# Sequence Changes in a Minibinder Against a *Vibrio* Replicative DNA Helicase

The target is the replicative DNA helicase from *Vibrio*, and the chain shown may be one domain of it.

Target sequence: MSTADHKYAFDDMKESNPGYITAFVQKANAYLENDIDDSWVEEMLDELLPKHPDNIDLLGVYVSLQGVAGMLCNTVDAYQKICNAEPTFENRFSLAEALVESVEFDLFSLGSGTPKDIVIQTSKKSIQQSLMITEELTKETTDNNWRSLIDECIERAHQIKSQLTVL

Starting binder, the first parent sequence: MTIRERLRELRERIKEAIERYEEEGINPAIVYALRKLLRFANGLRRAIDASDLSDEEREEKFGPQLQAIAQRFERVISR

The two are predicted to dock like this:
Amino acid sequence: MSTADHKYAFDDMKESNPGYITAFVQKANAYLENDIDDSWVEEMLDELLPKHPDNIDLLGVYVSLQGVAGMLCNTVDAYQKICNAEPTFENRFSLAEALVESVEFDLFSLGSGTPKDIVIQTSKKSIQQSLMITEELTKETTDNNWRSLIDECIERAHQIKSQLTVL
Amino acid sequence: MTIRERLRELRERIKEAIERYEEEGINPAIVYALRKLLRFANGLRRAIDASDLSDEEREEKFGPQLQAIAQRFERVISR
């Protein structure tokens, strides 16, 4: 089914229809999980998210669209909003990972417009926040699989911290 | 096999693993990691499909990312 076909089918769901955001989110998540053409999901988010900027379900679809290697959009603000509303273990870990990933992208992109000293200062703050979160999460779980994922995030953060001291 | 076909097979393996671990109910960290990998794989598929590249050019440009996802998948399921 093409992007246009999905868009026309969804346009029949008027915004005045009770539950239309819930219906969109359910369909969008199914599309993203099943590798269906998701250009429609992105177009609808561009319309819906500005109207509902703190809607946690829409933010969840937004972060699910992100993750294209080398072309990542910054998801930190979205995960921060999600964590502010629902500070679950997984949401807090997702924020900690997003902070590290954002810095990795910014350091890869040095020289692409933002002054280097601003990138370095912003990156230091992001890494410190990530390490604070992962330190808390380490105390909150005895599950070896969660600890392994958290330890990987911490190791990446420390490697970046070392890089930042010599830039 | 083309990079698109290898990616499709990897995505199916990731989806199967998610279903298996969710049914067991005891490894929420593994399911978390697998769902994140599925998002990366979906993003890679979108980038490949948006490209106007030959199969050889796609292999050169996207092959390392496919390999990275596959290697991480194997590490996650070997826990």

Every structure and every binding outcome described here is computed, not measured.

## Lys36 to Asn and Leu38 to Asp

Both mutations fall on the binder's helix 2. In the parent sequence, Lys36 lies against target Glu97 and forms salt bridges with target Glu97 and Glu101. Leu38 only grazes target Glu33. The double mutant is a much poorer predicted binder, and the parent sequence is retained. Asn36 keeps a hydrogen bond to Glu97 but has no charge to offer either glutamate, while Asp38 makes no lasting contact. The likely reason is electrostatic: one mutation removes a positive charge and the other adds a negative one near an acidic surface.

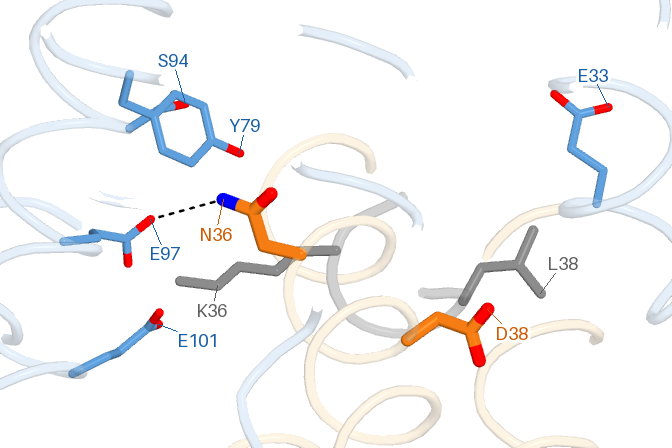
Close-up of Lys36 to Asn and Leu38 to Asp in the binder, with the old side chains gray, the new ones orange and target residues including Glu33, Glu97 and Glu101 blue. Dashes in these pictures mark polar contacts in a single prediction; some don't hold up in repeat predictions, and the text doesn't count them.

## Pro28 to Lys, Arg39 to Gln and Arg46 to Tyr

All three residues belong to helix 2. Pro28 lightly touches target Glu90, Asp143 and Trp146, and Arg39 rests on target Ser64. Arg46 does more: it pairs with target Asp38, contacts Leu65 and hydrogen-bonds to the backbone of Leu65. Predicted binding is reduced in this mutant, so the parent sequence stands. Lys28 gains little, Gln39 moves to target Gly67, and Tyr46 has only a slight contact with target Ala69. Loss of the Arg46 charge opposite Asp38 probably contributes, though the three mutations cannot be separated.

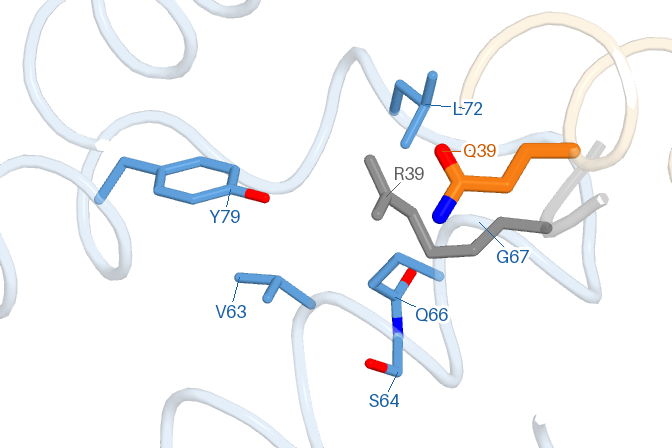
Close-up of Arg39 to Gln in the binder, with target residues including Ser64, Gln66 and Gly67.

## Tyr32 to Phe and Leu38 to Val

Tyr32, on helix 2, lies against target Glu90, Phe93, Glu97 and Trp146 and hydrogen-bonds to Ser94 and Glu97. Leu38 is the lightly placed neighbor of target Glu33. Together the mutations give a poorer predicted binder, and neither is kept. Phe32 still contacts Glu90, Phe93 and Trp146 but loses both hydrogen bonds, as expected without a hydroxyl group. Val38 touches target Asp35 only slightly. Binder Arg11 and Arg35 also lose their salt bridges with target Asp35 and Glu33, so the result cannot be assigned to Phe32 alone.

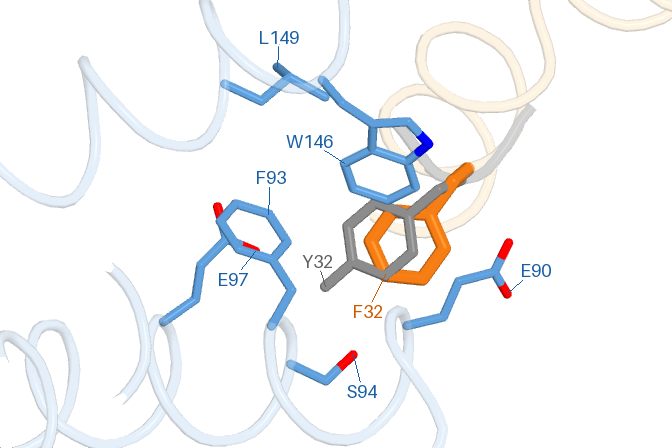
Close-up of Tyr32 to Phe in the binder, with target residues including Glu90, Phe93, Ser94, Glu97 and Trp146.

## Arg11 to Glu and Arg79 to Lys

Arg11, on helix 1, contacts target Asp35 and forms a salt bridge with it. Arg79, at the end of the chain, pairs with target Glu152 and hydrogen-bonds to Ser148. This mutant ranks as a much poorer predicted binder; the parent sequence is unchanged. Neither new side chain holds a lasting contact, and the binder shifts on the target. Glu11 would face Asp35 with the same charge, a plausible source of repulsion. Lys79 keeps the positive charge, so its lost contacts may instead follow from the shift.

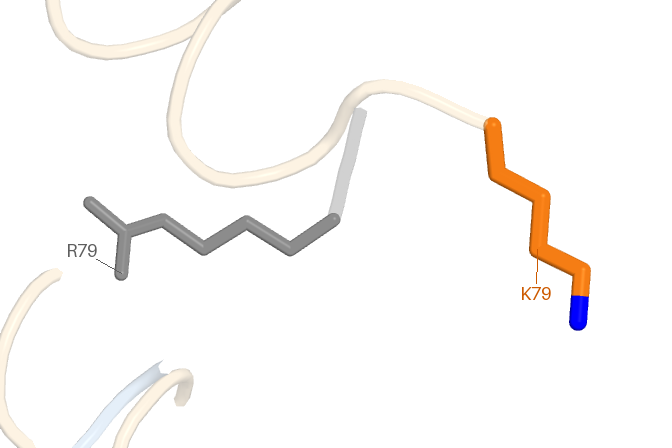
Close-up of Arg79 to Lys, with the old binder laid onto the new pose and no target residue close enough to be drawn.

## Ala29 to Gln, Phe40 to Tyr and Gly43 to Met

These helix 2 positions differ in their contacts. Ala29 sits against target Asn145 and Trp146, Phe40 lies on target Gly67, and Gly43 lightly touches target Val68. With all three mutated, predicted binding is greatly reduced, and the parent sequence carries on. The model does not place this mutant reliably on the target, so no new contacts can be read. Each mutation enlarges a side chain, and crowding is a possible cause, but the contacts do not show which one matters.

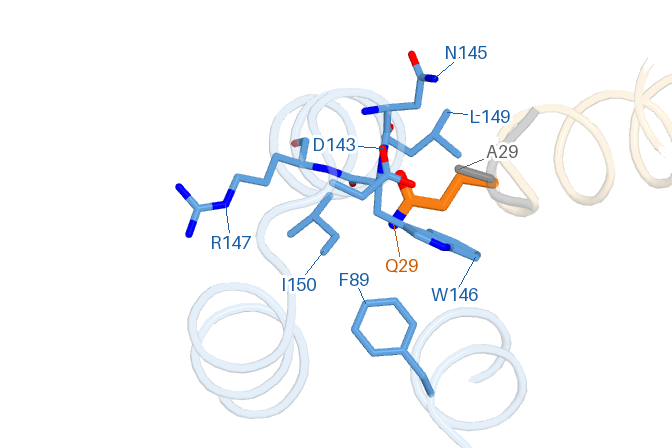
Close-up of Ala29 to Gln, with the mutant laid onto the earlier design's pose near target residues including Asn145, Trp146 and Leu149.

## Pro28 to Tyr and Tyr32 to Gln

Here Pro28, with its light contacts to target Glu90, Asp143 and Trp146, changes alongside Tyr32, which reaches Glu90, Phe93, Ser94, Glu97 and Trp146. The outcome is a poorer predicted binder, and the parent sequence remains in place. Tyr28 contacts Glu90 and hydrogen-bonds to it, but Gln32 has no lasting target contact. The new aromatic ring at position 28 apparently does not make up for the one lost at position 32, where it had lain against target Phe93 and Trp146.

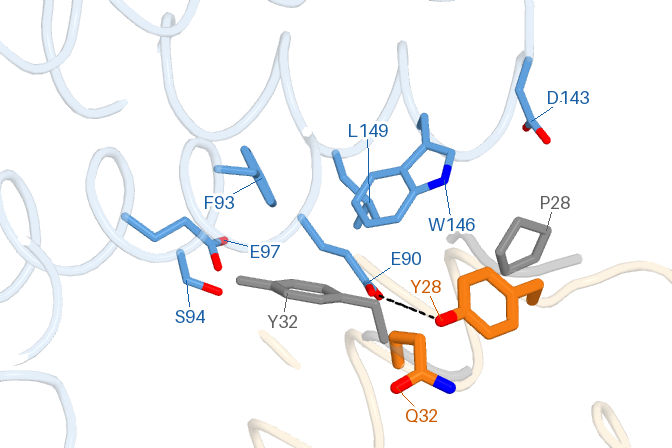
Close-up of Tyr32 to Gln and Pro28 to Tyr in the binder, with target residues including Glu90, Phe93, Glu97 and Trp146.

## Phe40 to Asp and Asn42 to Arg

Phe40 rests on target Gly67, and Asn42 hydrogen-bonds to the backbone of target Leu32. Predicted binding is plainly improved by this pair, and the double mutant becomes the parent sequence. Asp40 only brushes target Gln66 and Val68. Arg42 contacts Leu32 and hydrogen-bonds to the backbones of both Leu32 and Ser64, while binder Arg46 gains a salt bridge with target Glu42. The longer, charged Arg42 probably helps by reaching more of the target, although the contribution of Asp40 is not isolated.

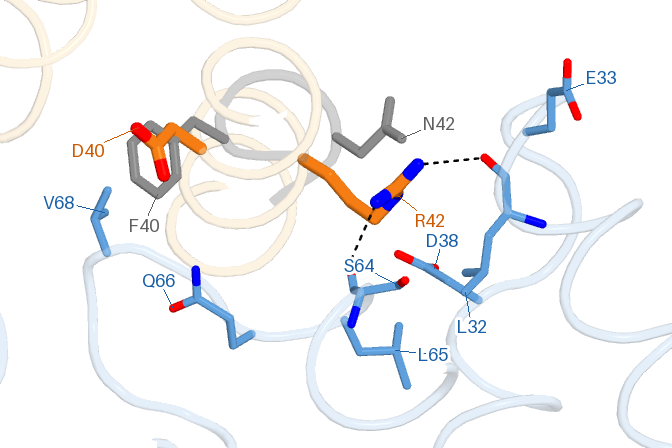
Close-up of Asn42 to Arg and Phe40 to Asp in the binder, with target residues including Leu32, Ser64, Gln66 and Val68.

## Arg11 to Tyr, Lys15 to Glu and Ala29 to Val

In the new parent sequence, Arg11 still pairs with target Asp35. Lys15, also on helix 1, passes near target Glu33 and Asp35, and Ala29 lies on Asn145 and Trp146. The triple mutant is a much poorer predicted binder and is not carried forward. Tyr11 keeps contact with Asp35 but not the salt bridge, and Glu15 finds no lasting partner. Val29 retains both of alanine's contacts and adds target Leu149. The loss of two positive charges near acidic residues is a likely factor, though the effect of Val29 remains unresolved.

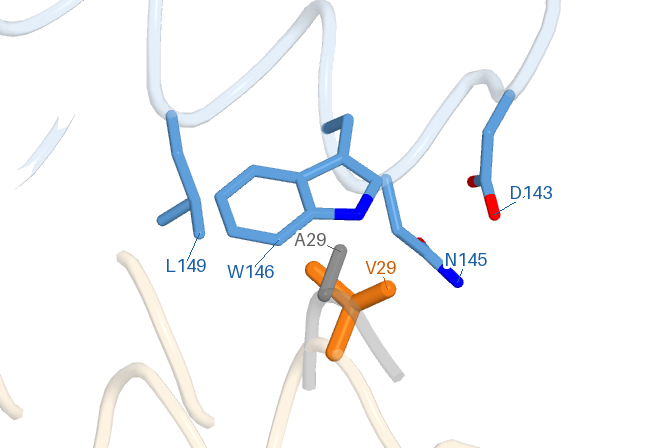
Close-up of Ala29 to Val in the binder, with target residues Asp143, Asn145, Trp146 and Leu149.

## Arg42 to Tyr and Arg46 to Trp

Arg42 contacts target Leu32 and hydrogen-bonds to the backbones of Leu32 and Ser64. Arg46 contacts target Asp38 and Leu65 and forms salt bridges with Asp38 and Glu42. Replacing both arginines with aromatics greatly reduces predicted binding, and the parent sequence keeps them. Tyr42 rests on target Asp35 and Val68 and hydrogen-bonds to the backbone of Glu33, whereas Trp46 barely meets Val68. The aromatic rings supply no charge for the nearby acids, which probably explains part of the loss.

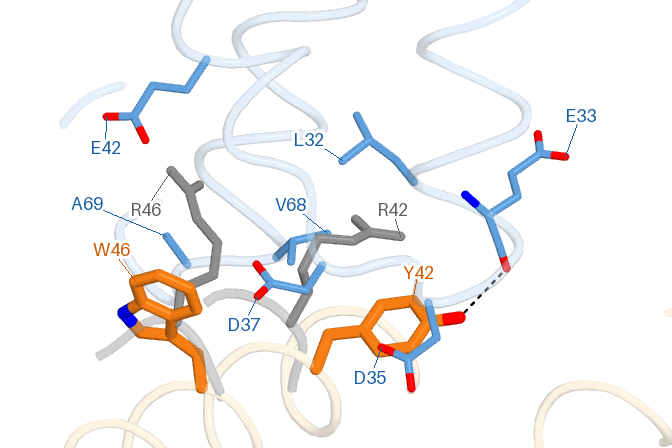
Close-up of Arg42 to Tyr and Arg46 to Trp in the binder, with target residues including Glu33, Asp35, Glu42 and Val68.

## Ala29 to Ile and Ile30 to Asn

These neighbors sit at the start of helix 2: Ala29 against target Asn145 and Trp146, Ile30 against Asn145. The mutant proves a much poorer predicted binder, leaving the parent sequence as it was. Ile29 has no steady target contact, and Asn30 only skims Asn145. Binder Tyr32 gains contact with target Leu149. Isoleucine may be too bulky for the place alanine occupies, but Asn30 also gives up apolar surface, and the two effects cannot be told apart.

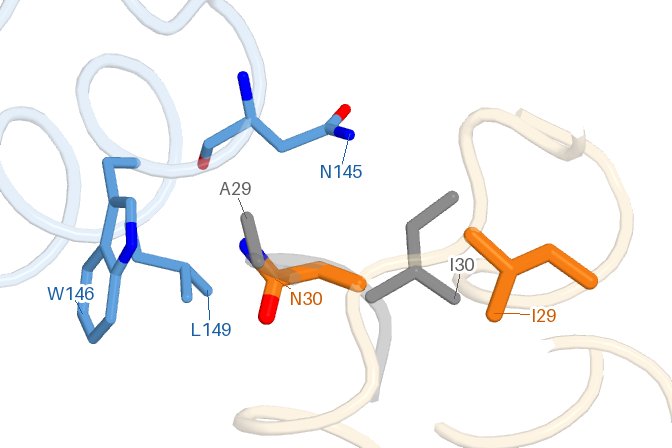
Close-up of Ala29 to Ile and Ile30 to Asn, with the old binder laid onto the new pose near target residues Asn145, Trp146 and Leu149.

## Tyr32 to Asp, Lys36 to Glu and Arg39 to Lys

Tyr32 holds its aromatic and hydrogen-bonding contacts around target Phe93, Ser94, Glu97 and Trp146. Lys36 touches Glu97 and pairs with Glu101, and Arg39 lies on target Ser64 and Gln66. Predicted binding falls sharply in this mutant, and none of the mutations is adopted. The model gives no dependable placement, so the new contacts are unknown. Asp32 and Glu36 would both bring negative charge toward target glutamates, making repulsion a reasonable explanation.

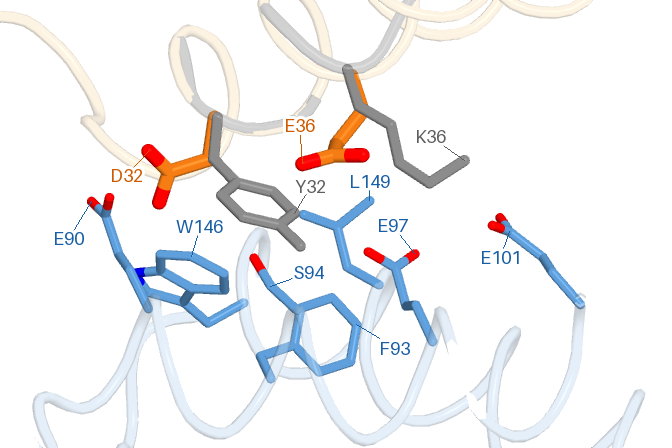
Close-up of Tyr32 to Asp and Lys36 to Glu, with the mutant laid onto the earlier design's pose near target residues including Phe93, Glu97, Glu101 and Trp146.

## Arg11 to Ile and Arg79 to Phe

Arg11 pairs with target Asp35; Arg79 pairs with Glu152 and hydrogen-bonds to Ser148. Predicted binding is essentially unchanged by the double mutation, and the parent sequence is retained. Ile11 only brushes Asp35, but binder Lys15 now forms a salt bridge with that residue. Phe79 lies on target Asn145, Ser148 and Leu149. Apolar contact at position 79 may therefore offset the salt bridges lost at both sites.

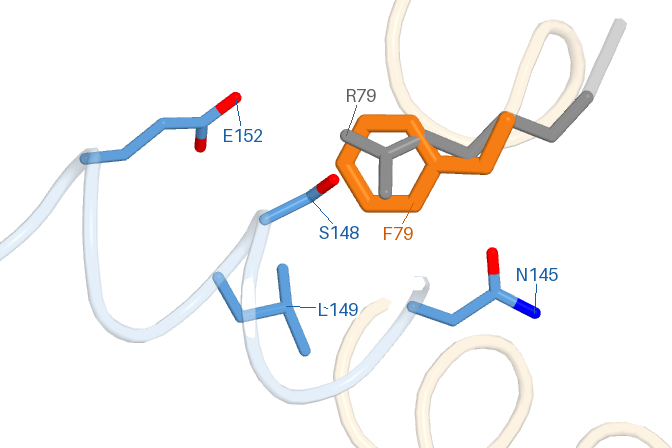
Close-up of Arg79 to Phe in the binder, with target residues Asn145, Ser148, Leu149 and Glu152.

## Arg42 to Lys and Gly43 to Asn

Arg42 contacts target Leu32 and the backbones of Leu32 and Ser64, while Gly43 lightly meets target Gln66, Gly67 and Val68. This mutant is a poorer predicted binder, and the parent sequence stays. Lys42 hydrogen-bonds to the backbones of Leu32 and Glu33, rests on Asp35 and Val68, and pairs with Asp35. Asn43 hydrogen-bonds to the backbones of target Gly67 and Gly70. Yet the binder shifts, and Arg45 and Arg46 lose salt bridges with target Asp38 and Glu42, respectively. The local gains do not explain the decline; those losses may.

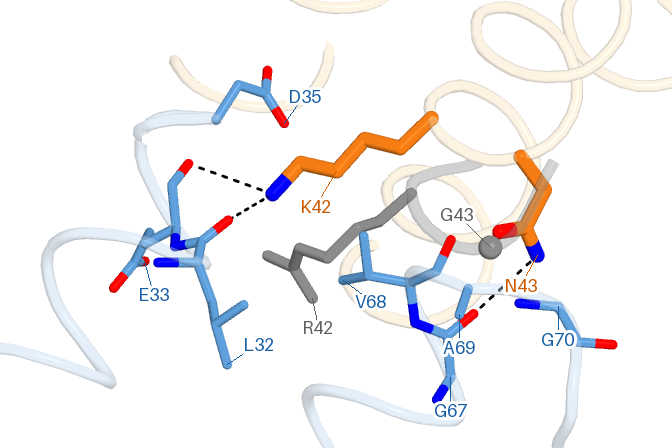
Close-up of Arg42 to Lys and Gly43 to Asn in the binder, with target residues including Leu32, Asp35, Gly67 and Gly70.

## Arg8 to Glu, Pro28 to Val and Asp40 to Glu

Arg8, on helix 1, has no lasting target contact. Pro28 grazes target Glu90 and Trp146, and Asp40 grazes Gln66 and Val68. The triple mutant matches the parent sequence in predicted binding, so its mutations are not carried forward. Glu8 remains free of the target, and Val28 still touches Trp146 lightly. Glu40 rests on Val68 but comes near Glu101, which has the same charge. With so little contact at these positions beforehand, a small net effect is unsurprising.

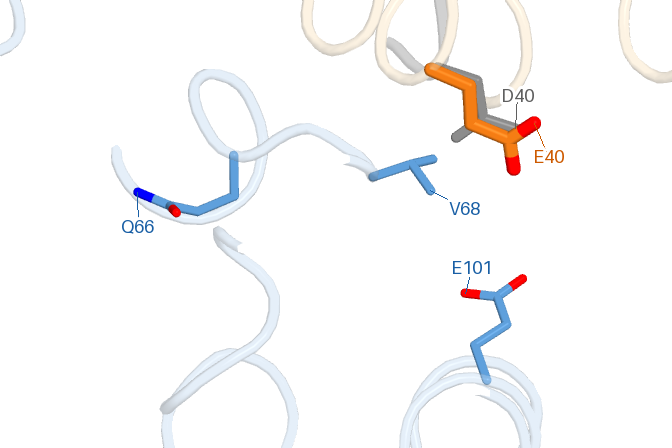
Close-up of Asp40 to Glu in the binder, with target residues Gln66, Val68 and Glu101.

## Tyr32 to Phe, Arg39 to Asn and Arg79 to Leu

Tyr32 contacts target Glu90, Phe93, Glu97 and Trp146 and hydrogen-bonds to Ser94 and Glu97. Arg39 rests on Ser64 and Gln66, and Arg79 engages Ser148 and Glu152. With these three mutations, the design is a plainly better predicted binder and becomes the parent sequence. Phe32 keeps Glu90, Phe93 and Trp146 without the hydrogen bonds; Asn39 stays on Ser64; Leu79 lies on Ser148 and Leu149. Apolar contact between Leu79 and Leu149 may help, but the gain belongs to the combination.

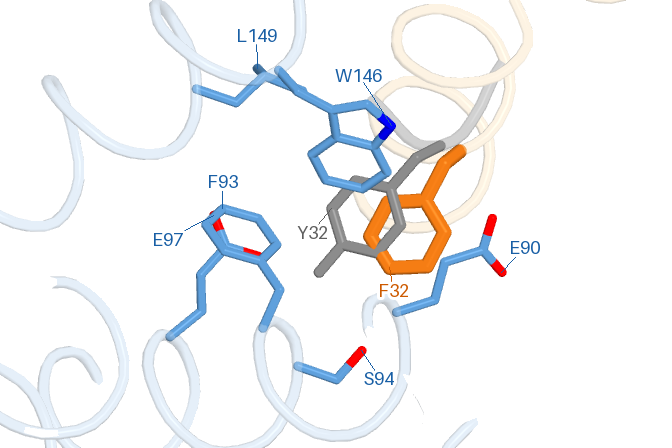
Close-up of Tyr32 to Phe in the binder, with target residues including Glu90, Phe93, Ser94, Glu97 and Trp146.

## Ala41 to Gln and Ala47 to Gly

Ala41 has no lasting contact with the target, and Ala47 only touches target Met71. Both lie on helix 2. Predicted binding is unchanged to any meaningful degree, and the parent sequence keeps its alanines. Gln41 brushes target Asp35, while Gly47 loses the slight contact with Met71. These positions appear to contribute little directly to the interface.

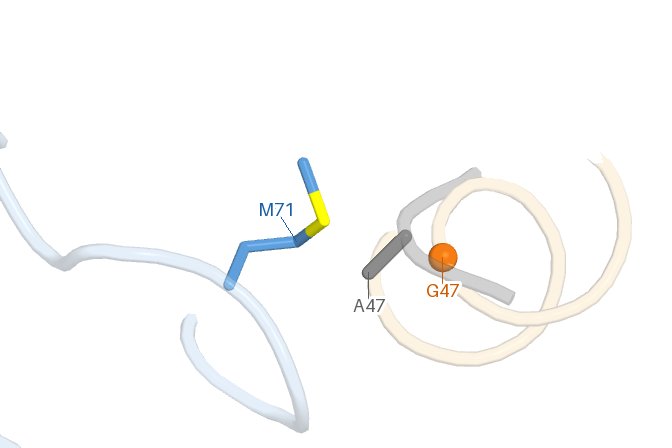
Close-up of Ala47 to Gly in the binder, with target residue Met71.

## Lys15 to Arg and Ile18 to Val

On helix 1, Lys15 now forms a salt bridge with target Asp35, whereas Ile18 makes no steady target contact. The mutant is neither a clearly better nor a clearly poorer predicted binder, and the parent sequence is retained. Arg15 exchanges the salt bridge for a hydrogen bond to the backbone of target Glu33, and Val18 remains away from the target. Both residues at position 15 are positively charged, which may be why the exchange matters so little.

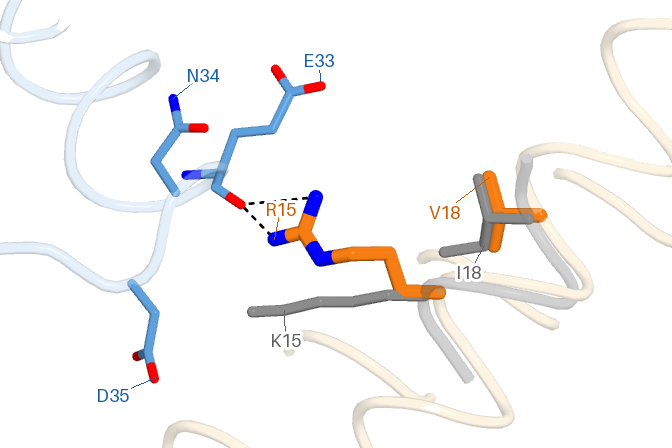
Close-up of Lys15 to Arg and Ile18 to Val in the binder, with target residues Glu33, Asn34 and Asp35.

## The final design

The overall best design is the parent sequence that carries Phe32, Asn39, Asp40, Arg42 and Leu79. It is a much better predicted binder than the starting sequence.

Final binder sequence: MTIRERLRELRERIKEAIERYEEEGINPAIVFALRKLLNDARGLRRAIDASDLSDEEREEKFGPQLQAIAQRFERVISL

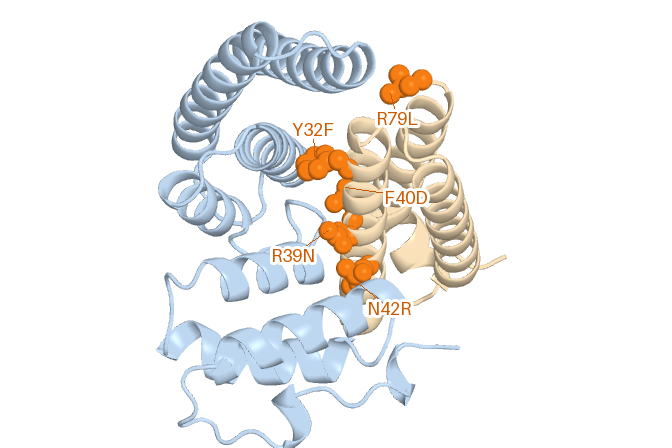
The whole final complex, with the target pale blue, the binder pale orange and the side chains that differ from the start shown as orange spheres.

## What this target wants from a binder

The predictions favor a positively charged binder face against the target's acidic patches. Lys36 serves Glu101, Arg46 serves Asp38 and Glu42, and Arg11 and Lys15 serve Asp35. Mutants that place acids at positions 11, 15 or 36 all fare much worse, always alongside other mutations. Position 15 accepts lysine or arginine; position 11 tolerates isoleucine when Phe79 is also present. Arg42 is favored over the asparagine, tyrosine and lysine tried there, although each comparison includes a second mutation.

Position 32 calls for an aromatic side chain against target Phe93 and Trp146. Tyrosine and phenylalanine both occur in favored designs, while glutamine and aspartate appear only in poorer mutants. Alanine is the safest choice at position 29, since the mutants with glutamine, valine or isoleucine there are all much poorer, though never through that mutation alone. At position 79, leucine or phenylalanine can replace arginine's polar contacts with apolar ones near Leu149.

The predictions advise against negative charge facing the target's glutamates and aspartates, and they give reason for caution about enlarging Gly43. Asp40 is acceptable in the final setting, despite its nearness to Glu101, so a single unfavorable-looking contact does not settle the outcome. Positions with little target contact, such as 8, 18, 41 and 47, offer more freedom to vary.